# Editing a minibinder against a phage tail assembly chaperone

The target was a phage tail assembly chaperone from Ralstonia solanacearum.

Target sequence: MSFKIALSETYRAPVEVTLPNEAGEAETSEFTAVFRRCTTTQLTELAEKSPRLVMAEVLAGWDGLVNGDGTAVPVTVDTRAALLEIPQALQALNQSFWTSVSTARAKN

Starting binder sequence: SLRRLLRRLDRKLRAVLSDRPEEVRRFMAELERLMREGRFAEARRLAFRYEEELIARGEPAETPIRFIAATFNAIGEAEEMEERAAQ

Backbone model:
């Protein structure tokens, strides 16, 4: 008898971004990324790509990302592109994604 | 700069693998060579190979996880710096 689990197309992972604020002090923000679930073959292919190309493929959305005035940043083509152009955000998303991959490997 | 980035990674990895300073030294030397040569995909494969070793060795799960998080962050940052400089 085989056991199979139907897994969701996406999963959530925490992201921590540190940016200088207006006073030049490091300020850390947290939000949740929504990543597309990848097969082992897809992960091998993604490992050949730069962070920007990886996020273009796997970043499906987010929750808890806010503007400076506290309003939510909606998930749109334009906001997604803008987010990935912020060096520290791209770096944090990339770290979150590959951390989630390693978590699955180390605990399974 | 790449030098500053690599120093920062070295400090993080020595904390993660505090009982294995010689392994960190050897890994960092190979990683640095690959990253200075722009061989970022190979750098990621090197990191995955070491992750596999840590898992197979029976290290606590947080060790390979923290290793990958720090290492892939550094590789990605270096790759982005090189791509932006090439534009």
């Amino acid at each position: 008898m085989s056991f199979k689990i139907a897994l969701s197309e996406t999963y959530r992972a925490p992201v921590e971004v540190t940016l200088p604020n207006e006073a030049g002090e490091a300020e850390t923000s947290e939000f949740t990324a929504v990543f597309r679930r990848c097969t082992t073959t897809q992960l091998t292919e993604l490992a050949e790509k730069s962070p920007r190309l990886v996020m273009a493929e796997v970043l499906a959305g987010w929750d808890g990302l806010v503007n400076g005035d506290g309003t939510a940043v909606p998930v749109t083509v334009d906001t997604r592109a803008a987010l990935l152009e912020i060096p520290q955000a791209l770096q944090a998303l990339n770290q979150s994604f590959w951390t989630s991959v390693s978590t699955a490997r180390a605990k399974n | 700069s790449l030098r500053r980035l690599l120093r920062r990674l070295d400090r993080k990895l020595r904390a993660v693998l505090s009982d294995r300073p010689e392994e960190v030294r050897r890994f960092m030397a190979e990683l640095e060579r690959l990253m200075r040569e722009g061989r970022f995909a190979e750098a990621r494969r090197l990191a995955f190979r070491y992750e596999e070793e840590l898992i197979a060795r029976g290290e606590p799960a947080e060790t390979p996880i923290r290793f990958i998080a720090a290492t892939f962050n550094a590789i990605g940052e270096a790759e982005e710096m090189e791509e932006r400089a090439a534009q």

Binding was never measured; all structures and outcomes described here were predicted by computer.

## E51→L, I65→Q, E79→L and R84→Q

In the starting binder, the first parent, E51 formed a salt bridge with target R105 and a hydrogen bond with target S102. I65 lay against target S102, T103 and A106, E79 touched target S50, and R84 sat near the like-charged target R52. Replacing all four was predicted to destabilize the complex greatly. The mutant could not be placed reliably, perhaps partly because leucine cannot pair with arginine's charge.

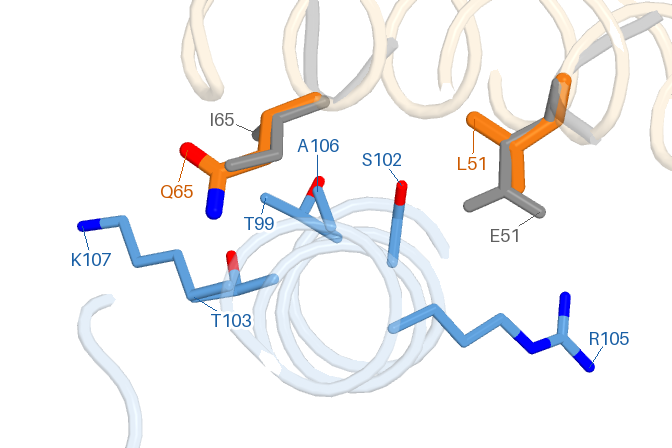
I65→Q and E51→L overlaid on the parent's pose, with old side chains gray, new ones orange, and target residues including S102, R105 and A106 blue. Throughout, dashed lines are the polar contacts of just the one model drawn; only those that persist from model to model count as bonds in the text.

## R44→E, E51→F, I65→M and E83→R

Binder R44, on helix 3, hydrogen-bonded to the backbone of target A47 and K49, while E83 grazed target S50. Editing them along with E51 and I65, both beside target S102, gave a large predicted destabilization. No dependable arrangement emerged. Glutamate cannot donate arginine's hydrogen bonds and phenylalanine cannot form a salt bridge, so helix 3 may have lost two anchors.

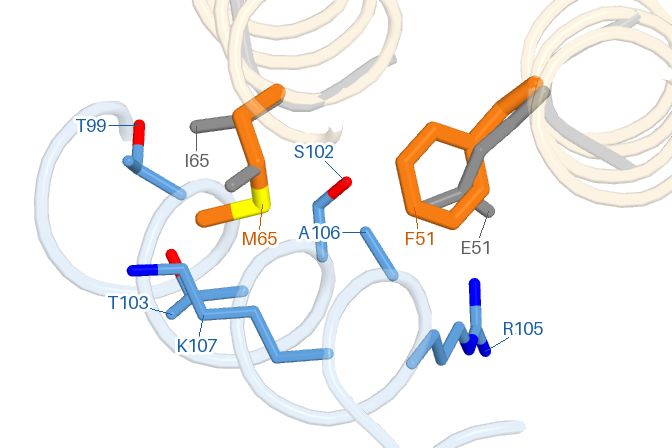
I65→M and E51→F on the parent's pose, near target S102, T103, R105 and A106.

## E32→K

This edit reversed a charge on binder helix 2, where E32 had no lasting contact with the target. It was predicted to stabilize the complex, and the mutant became the parent. K32 made no lasting contact either, so the interface did not explain the gain.

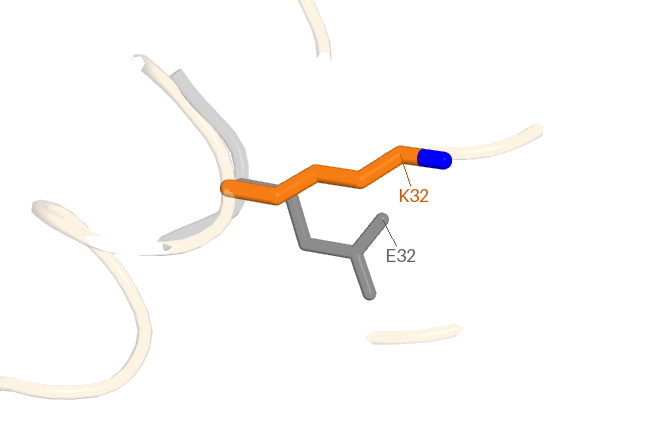
E32→K, with no target residue close enough to draw.

## E52→L

Binder E52, on helix 3, also lacked a consistent partner on the target. Leucine here was predicted to destabilize the complex severely, and the parent was kept. L52 found no partner either, leaving the cause unclear. A position without contacts is not necessarily free to change.

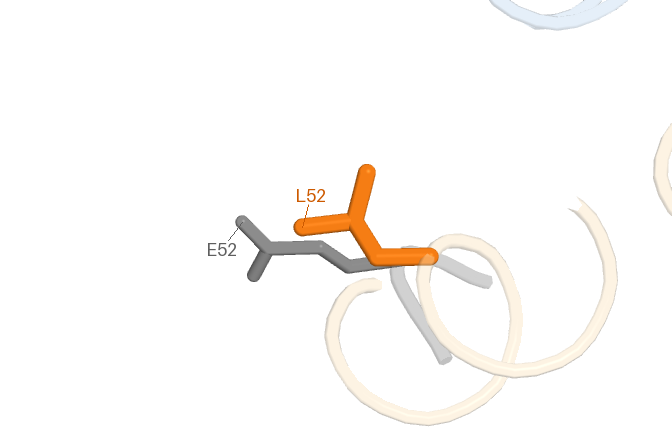
E52→L, with no target residue within drawing range.

## I68→H and E80→K

On binder helix 4, I68 rested against target W98 and S102, while E80 touched target L90 and formed a salt bridge with target R52. The modelled complex became far less stable with these edits, and its geometry was uncertain. Lysine may have repelled the arginine, or the polar histidine ring may have fitted poorly beside the tryptophan.

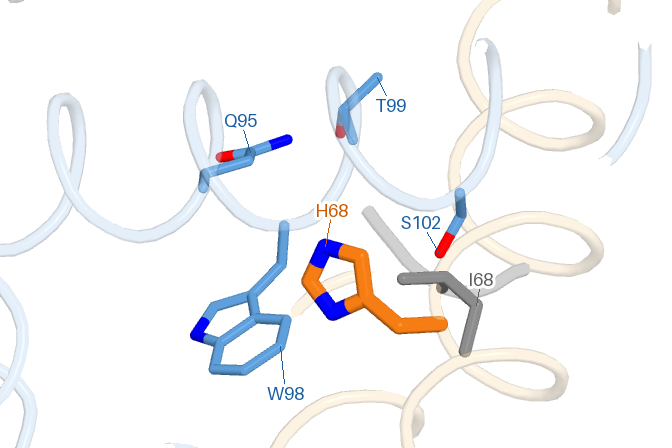
I68→H among target Q95, W98, T99 and S102.

## R44→K, I55→T, A69→L and E77→D

Binder R44 held the target backbone at A47 and K49, and I55 leaned on target R105 and A106. A69 only brushed target Q95 and T99, as E77 did target Q91. Together, the edits were predicted to destabilize the complex heavily. The new contacts could not be trusted. Lysine keeps arginine's charge but not its spread of hydrogen-bond donors, and leucine may have been too bulky at position 69.

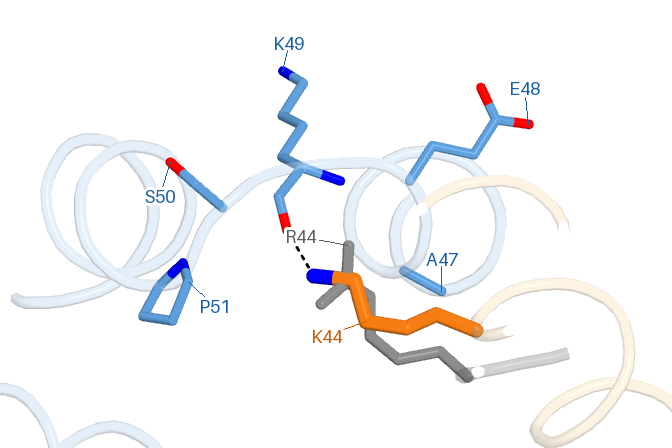
R44→K beside the target stretch from A47 to P51.

## E51→F, I55→F, I65→L and N73→A

Binder E51, I55 and I65 met the target helix between S102 and A106, and N73 touched target Q95. A large predicted destabilization followed their replacement, with no clear placement of the binder. Adding hydrophobic surface probably could not make up for leaving target R105 without its charged partner, although no edit was isolated.

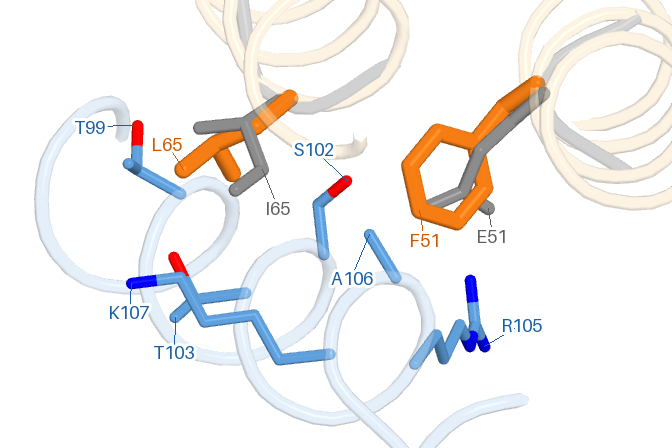
I65→L and E51→F on the parent's pose, facing target S102, R105 and A106.

## A41→R, R45→M, E51→K and I55→Q

Binder A41 touched target E48, with which R45 formed a salt bridge; E51 and I55 both contacted target R105. This mutant was predicted to destabilize the complex sharply. Its position on the target was unresolved. Both salt-bridging side chains of helix 3 were gone, and a lysine facing target R105 may have added repulsion.

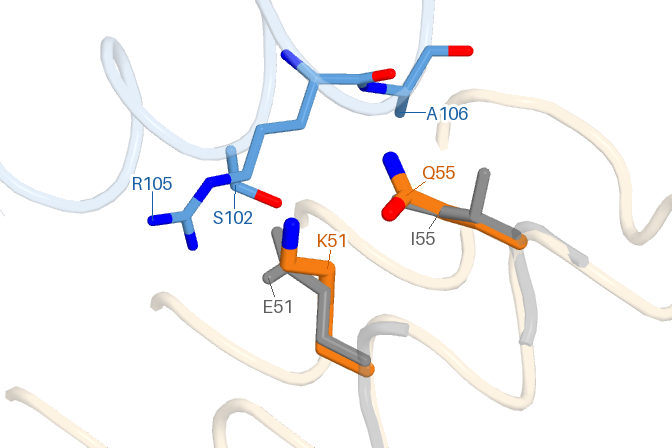
E51→K and I55→Q on the parent's pose, with target S102, R105 and A106.

## K12→E and A69→G

Binder K12, on helix 1, had no persistent target contact, and A69 lightly touched target Q95 and T99. The pair was predicted to stabilize the complex and joined E32→K in the parent. E12 gained no contact, but G69 made a backbone hydrogen bond to target Q95. Removing the methyl group may have let the helices approach more closely, though either edit could have supplied the gain.

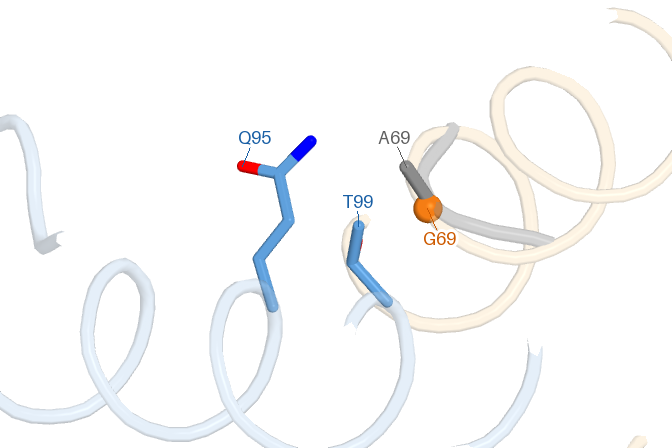
A69→G opposite target Q95 and T99.

## A61→W

Binder A61, near the start of helix 4, nestled against target A106 and K107. Tryptophan was predicted to destabilize the complex greatly, leaving no credible binding arrangement. Its large ring probably could not fit where a methyl group had sat.

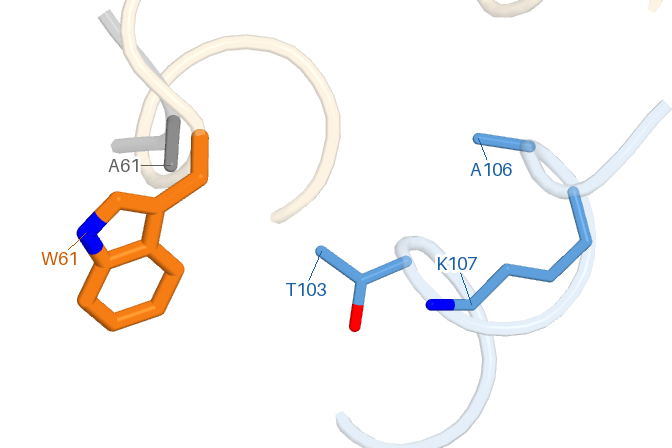
A61→W beside target T103, A106 and K107.

## I65→Q and E80→K

Binder I65 covered target S102, T103 and A106, and E80 paired with target R52 while touching target L90. Predicted stability fell steeply with these edits, and the new contacts could not be assigned. Repulsion between K80 and target R52 was again plausible, but neither edit was tested alone.

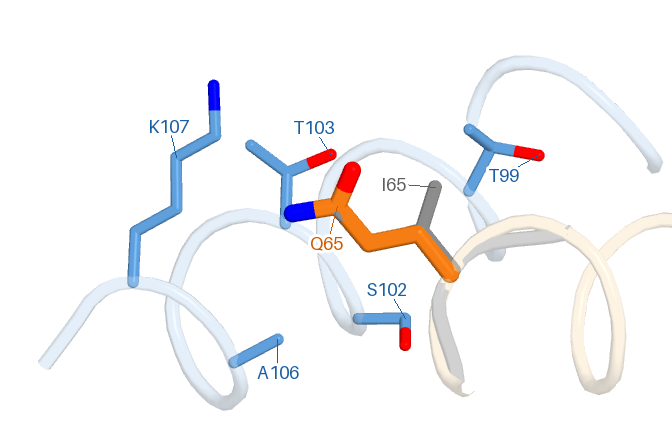
I65→Q on the parent's pose, near target S102, T103 and A106.

## R45→L

Binder R45 formed the salt bridge with target E48. This edit alone was enough to destabilize the predicted complex severely. The binder no longer had a well-defined position, suggesting that the charge pair helped locate helix 3 and that a hydrophobic side chain was no substitute.

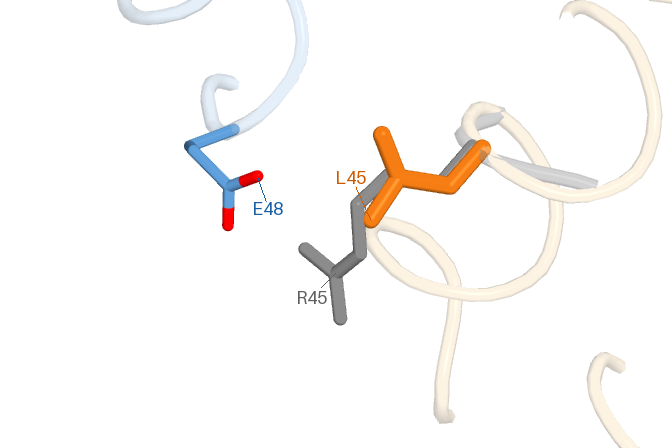
R45→L on the parent's pose, opposite target E48.

## I68→A and N73→D

Binder I68 contacted target W98 and S102, and N73 lay against target Q95. The two edits were predicted to be strongly destabilizing. No reliable interface remained to inspect. Alanine may have left a gap beside the tryptophan, while aspartate may have brought a charge into the interface without a partner.

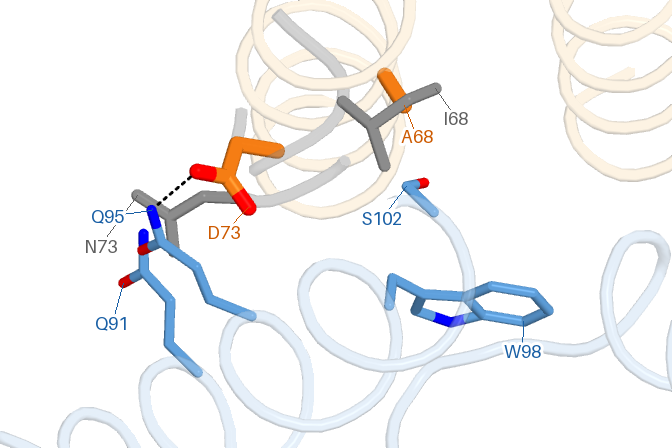
N73→D and I68→A with target Q91, Q95, W98 and S102.

## A41→T and P64→L

Binder A41 sat against target E48, and the backbone of P64 hydrogen-bonded to target S102. Changing both destabilized the computed complex by a wide margin and left its arrangement in doubt. Branched threonine may have crowded the glutamate, or losing proline's rigid ring may have altered the early turns of helix 4.

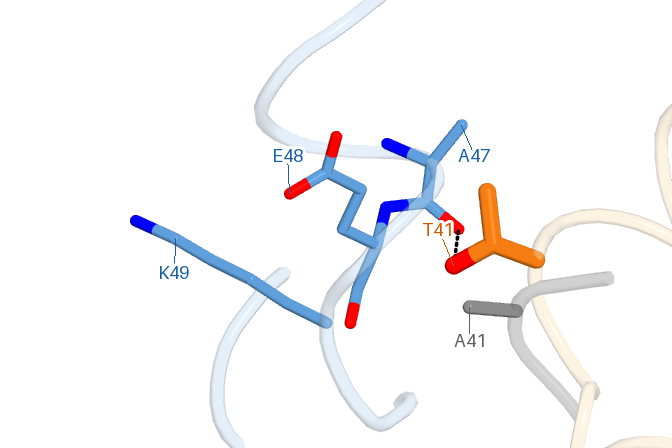
A41→T next to target A47, E48 and K49.

## G69→K and E80→W

Binder G69 made its backbone hydrogen bond to target Q95, and E80 contacted target R52 and L90. The prediction for this mutant was a much less stable complex, with no trustworthy placement. Both edits added considerable bulk, which may have held helix 4 away from the target.

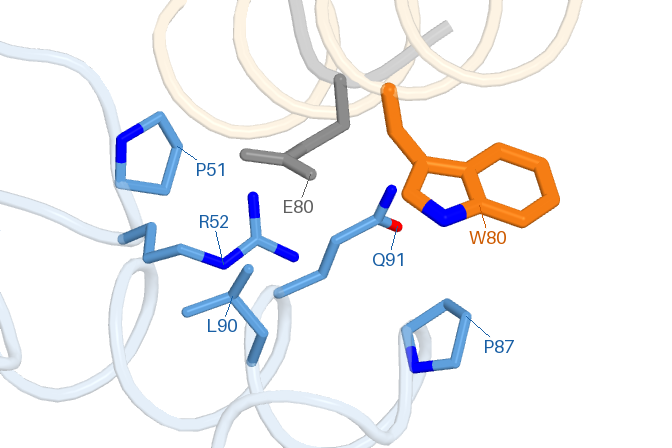
E80→W amid target P51, R52, P87, L90 and Q91.

## F48→Q and G76→I

Binder F48 lay against target A47, W98 and R105, while G76 skimmed target P51, Q91 and N94. These edits were predicted to destabilize the complex greatly. With the geometry uncertain, two explanations remained plausible: glutamine removed a broad aromatic surface, and isoleucine demanded room that glycine had not needed.

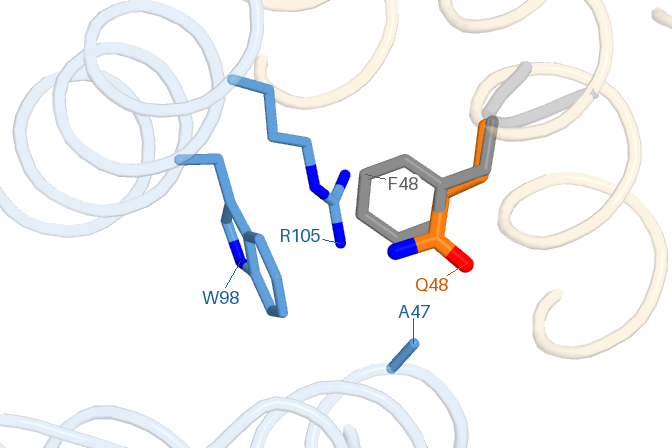
F48→Q on the parent's pose, with target A47, W98 and R105.

## I65→S, I68→L, G69→T and E80→I

All four edits fell on binder helix 4. I65 had touched target S102, T103 and A106, and I68 target W98 and S102; G69 had bonded to target Q95, and E80 had paired with target R52 beside L90. The combination was predicted to stabilize the complex and became the parent.

I80 settled against target P51, L90 and Q91, a partly hydrophobic patch that plausibly suited it. T69 touched target T99 and hydrogen-bonded to target S102, L68 kept contact with that serine, and S65 made only glancing contacts.

Unedited residues changed partners too. Binder E83 took over the salt bridge with target R52, E52 gained one with target R105, and R84 reached target P87. Meanwhile F48 lost target W98, I55 lost target R105, and E51 lost its hydrogen bond to target S102. The binder appeared to have shifted, so the gain could only be credited to the set.

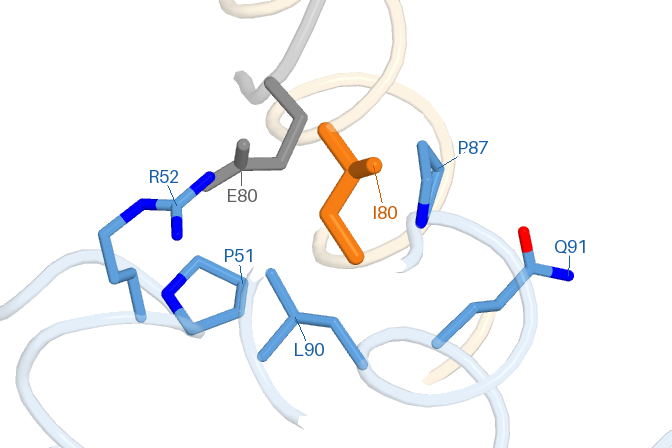
E80→I with target P51, R52, P87, L90 and Q91.

## E77→Q and I80→E

Binder E77 touched target Q91, and I80 occupied the patch formed by target P51, L90 and Q91. Editing both was predicted to destabilize the complex greatly, so the parent stayed. Q77 still touched target Q91, but E80 only grazed target P51, R52 and L90, without recovering its salt bridge.

Binder T69 lost target T99, and E79 lost target P51. F48 regained target W98, and S65 and N73 hydrogen-bonded to target S102 and Q91, respectively, yet these gains did not compensate. Lost hydrophobic packing at position 80 was a likely cause, although E77→Q may have contributed.

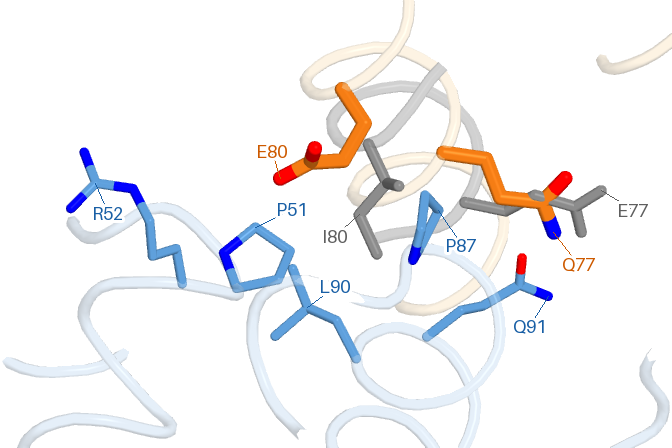
I80→E and E77→Q near target P51, R52, L90 and Q91.

## The best design and what the target wants

The best design carried K12→E, E32→K, I65→S, I68→L, A69→T (by way of glycine) and E80→I. Its complex was predicted to be far more stable than the starting one, with a confidently modelled interface.

Final binder sequence: SLRRLLRRLDRELRAVLSDRPEEVRRFMAELKRLMREGRFAEARRLAFRYEEELIARGEPAETPSRFLTATFNAIGEAEIMEERAAQ

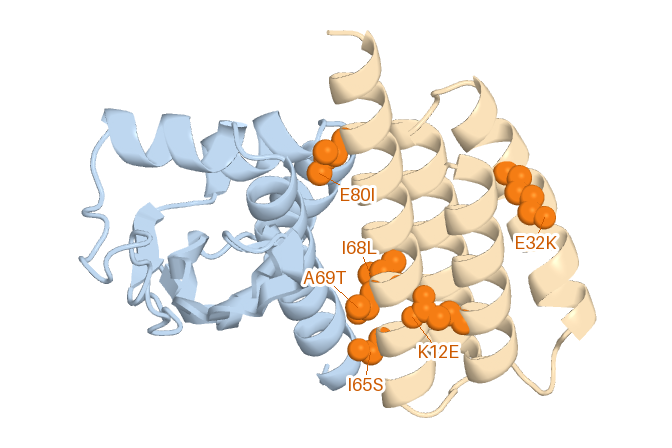
The whole final complex, with the target pale blue, the binder pale orange, and side chains that differ from the start shown as orange spheres.

On binder helix 3, the predictions favored matched charges: R45 opposite target E48, and E51 and E52 opposite target R105. R44 supplied hydrogen bonds to the target backbone, and F48 an aromatic face for target A47 and R105. Single edits supported keeping R45 and E52; evidence for the others came only from combinations.

On helix 4, they favored a small residue at 61, a medium aliphatic one at 68, a compact one such as glycine or threonine at 69, and isoleucine at 80 against target P51 and L90, with E83 paired to target R52. Position 65 did not have to be hydrophobic when its neighbours changed with it. Binder F72 lay against target W98 in both the starting and final designs, but was never edited.

The predictions argued against stripping or reversing the paired charges of helix 3 and against great bulk at 61. Less directly, they disfavored larger side chains at 41 and 76, leucine or lysine at 69, and lysine or tryptophan at 80.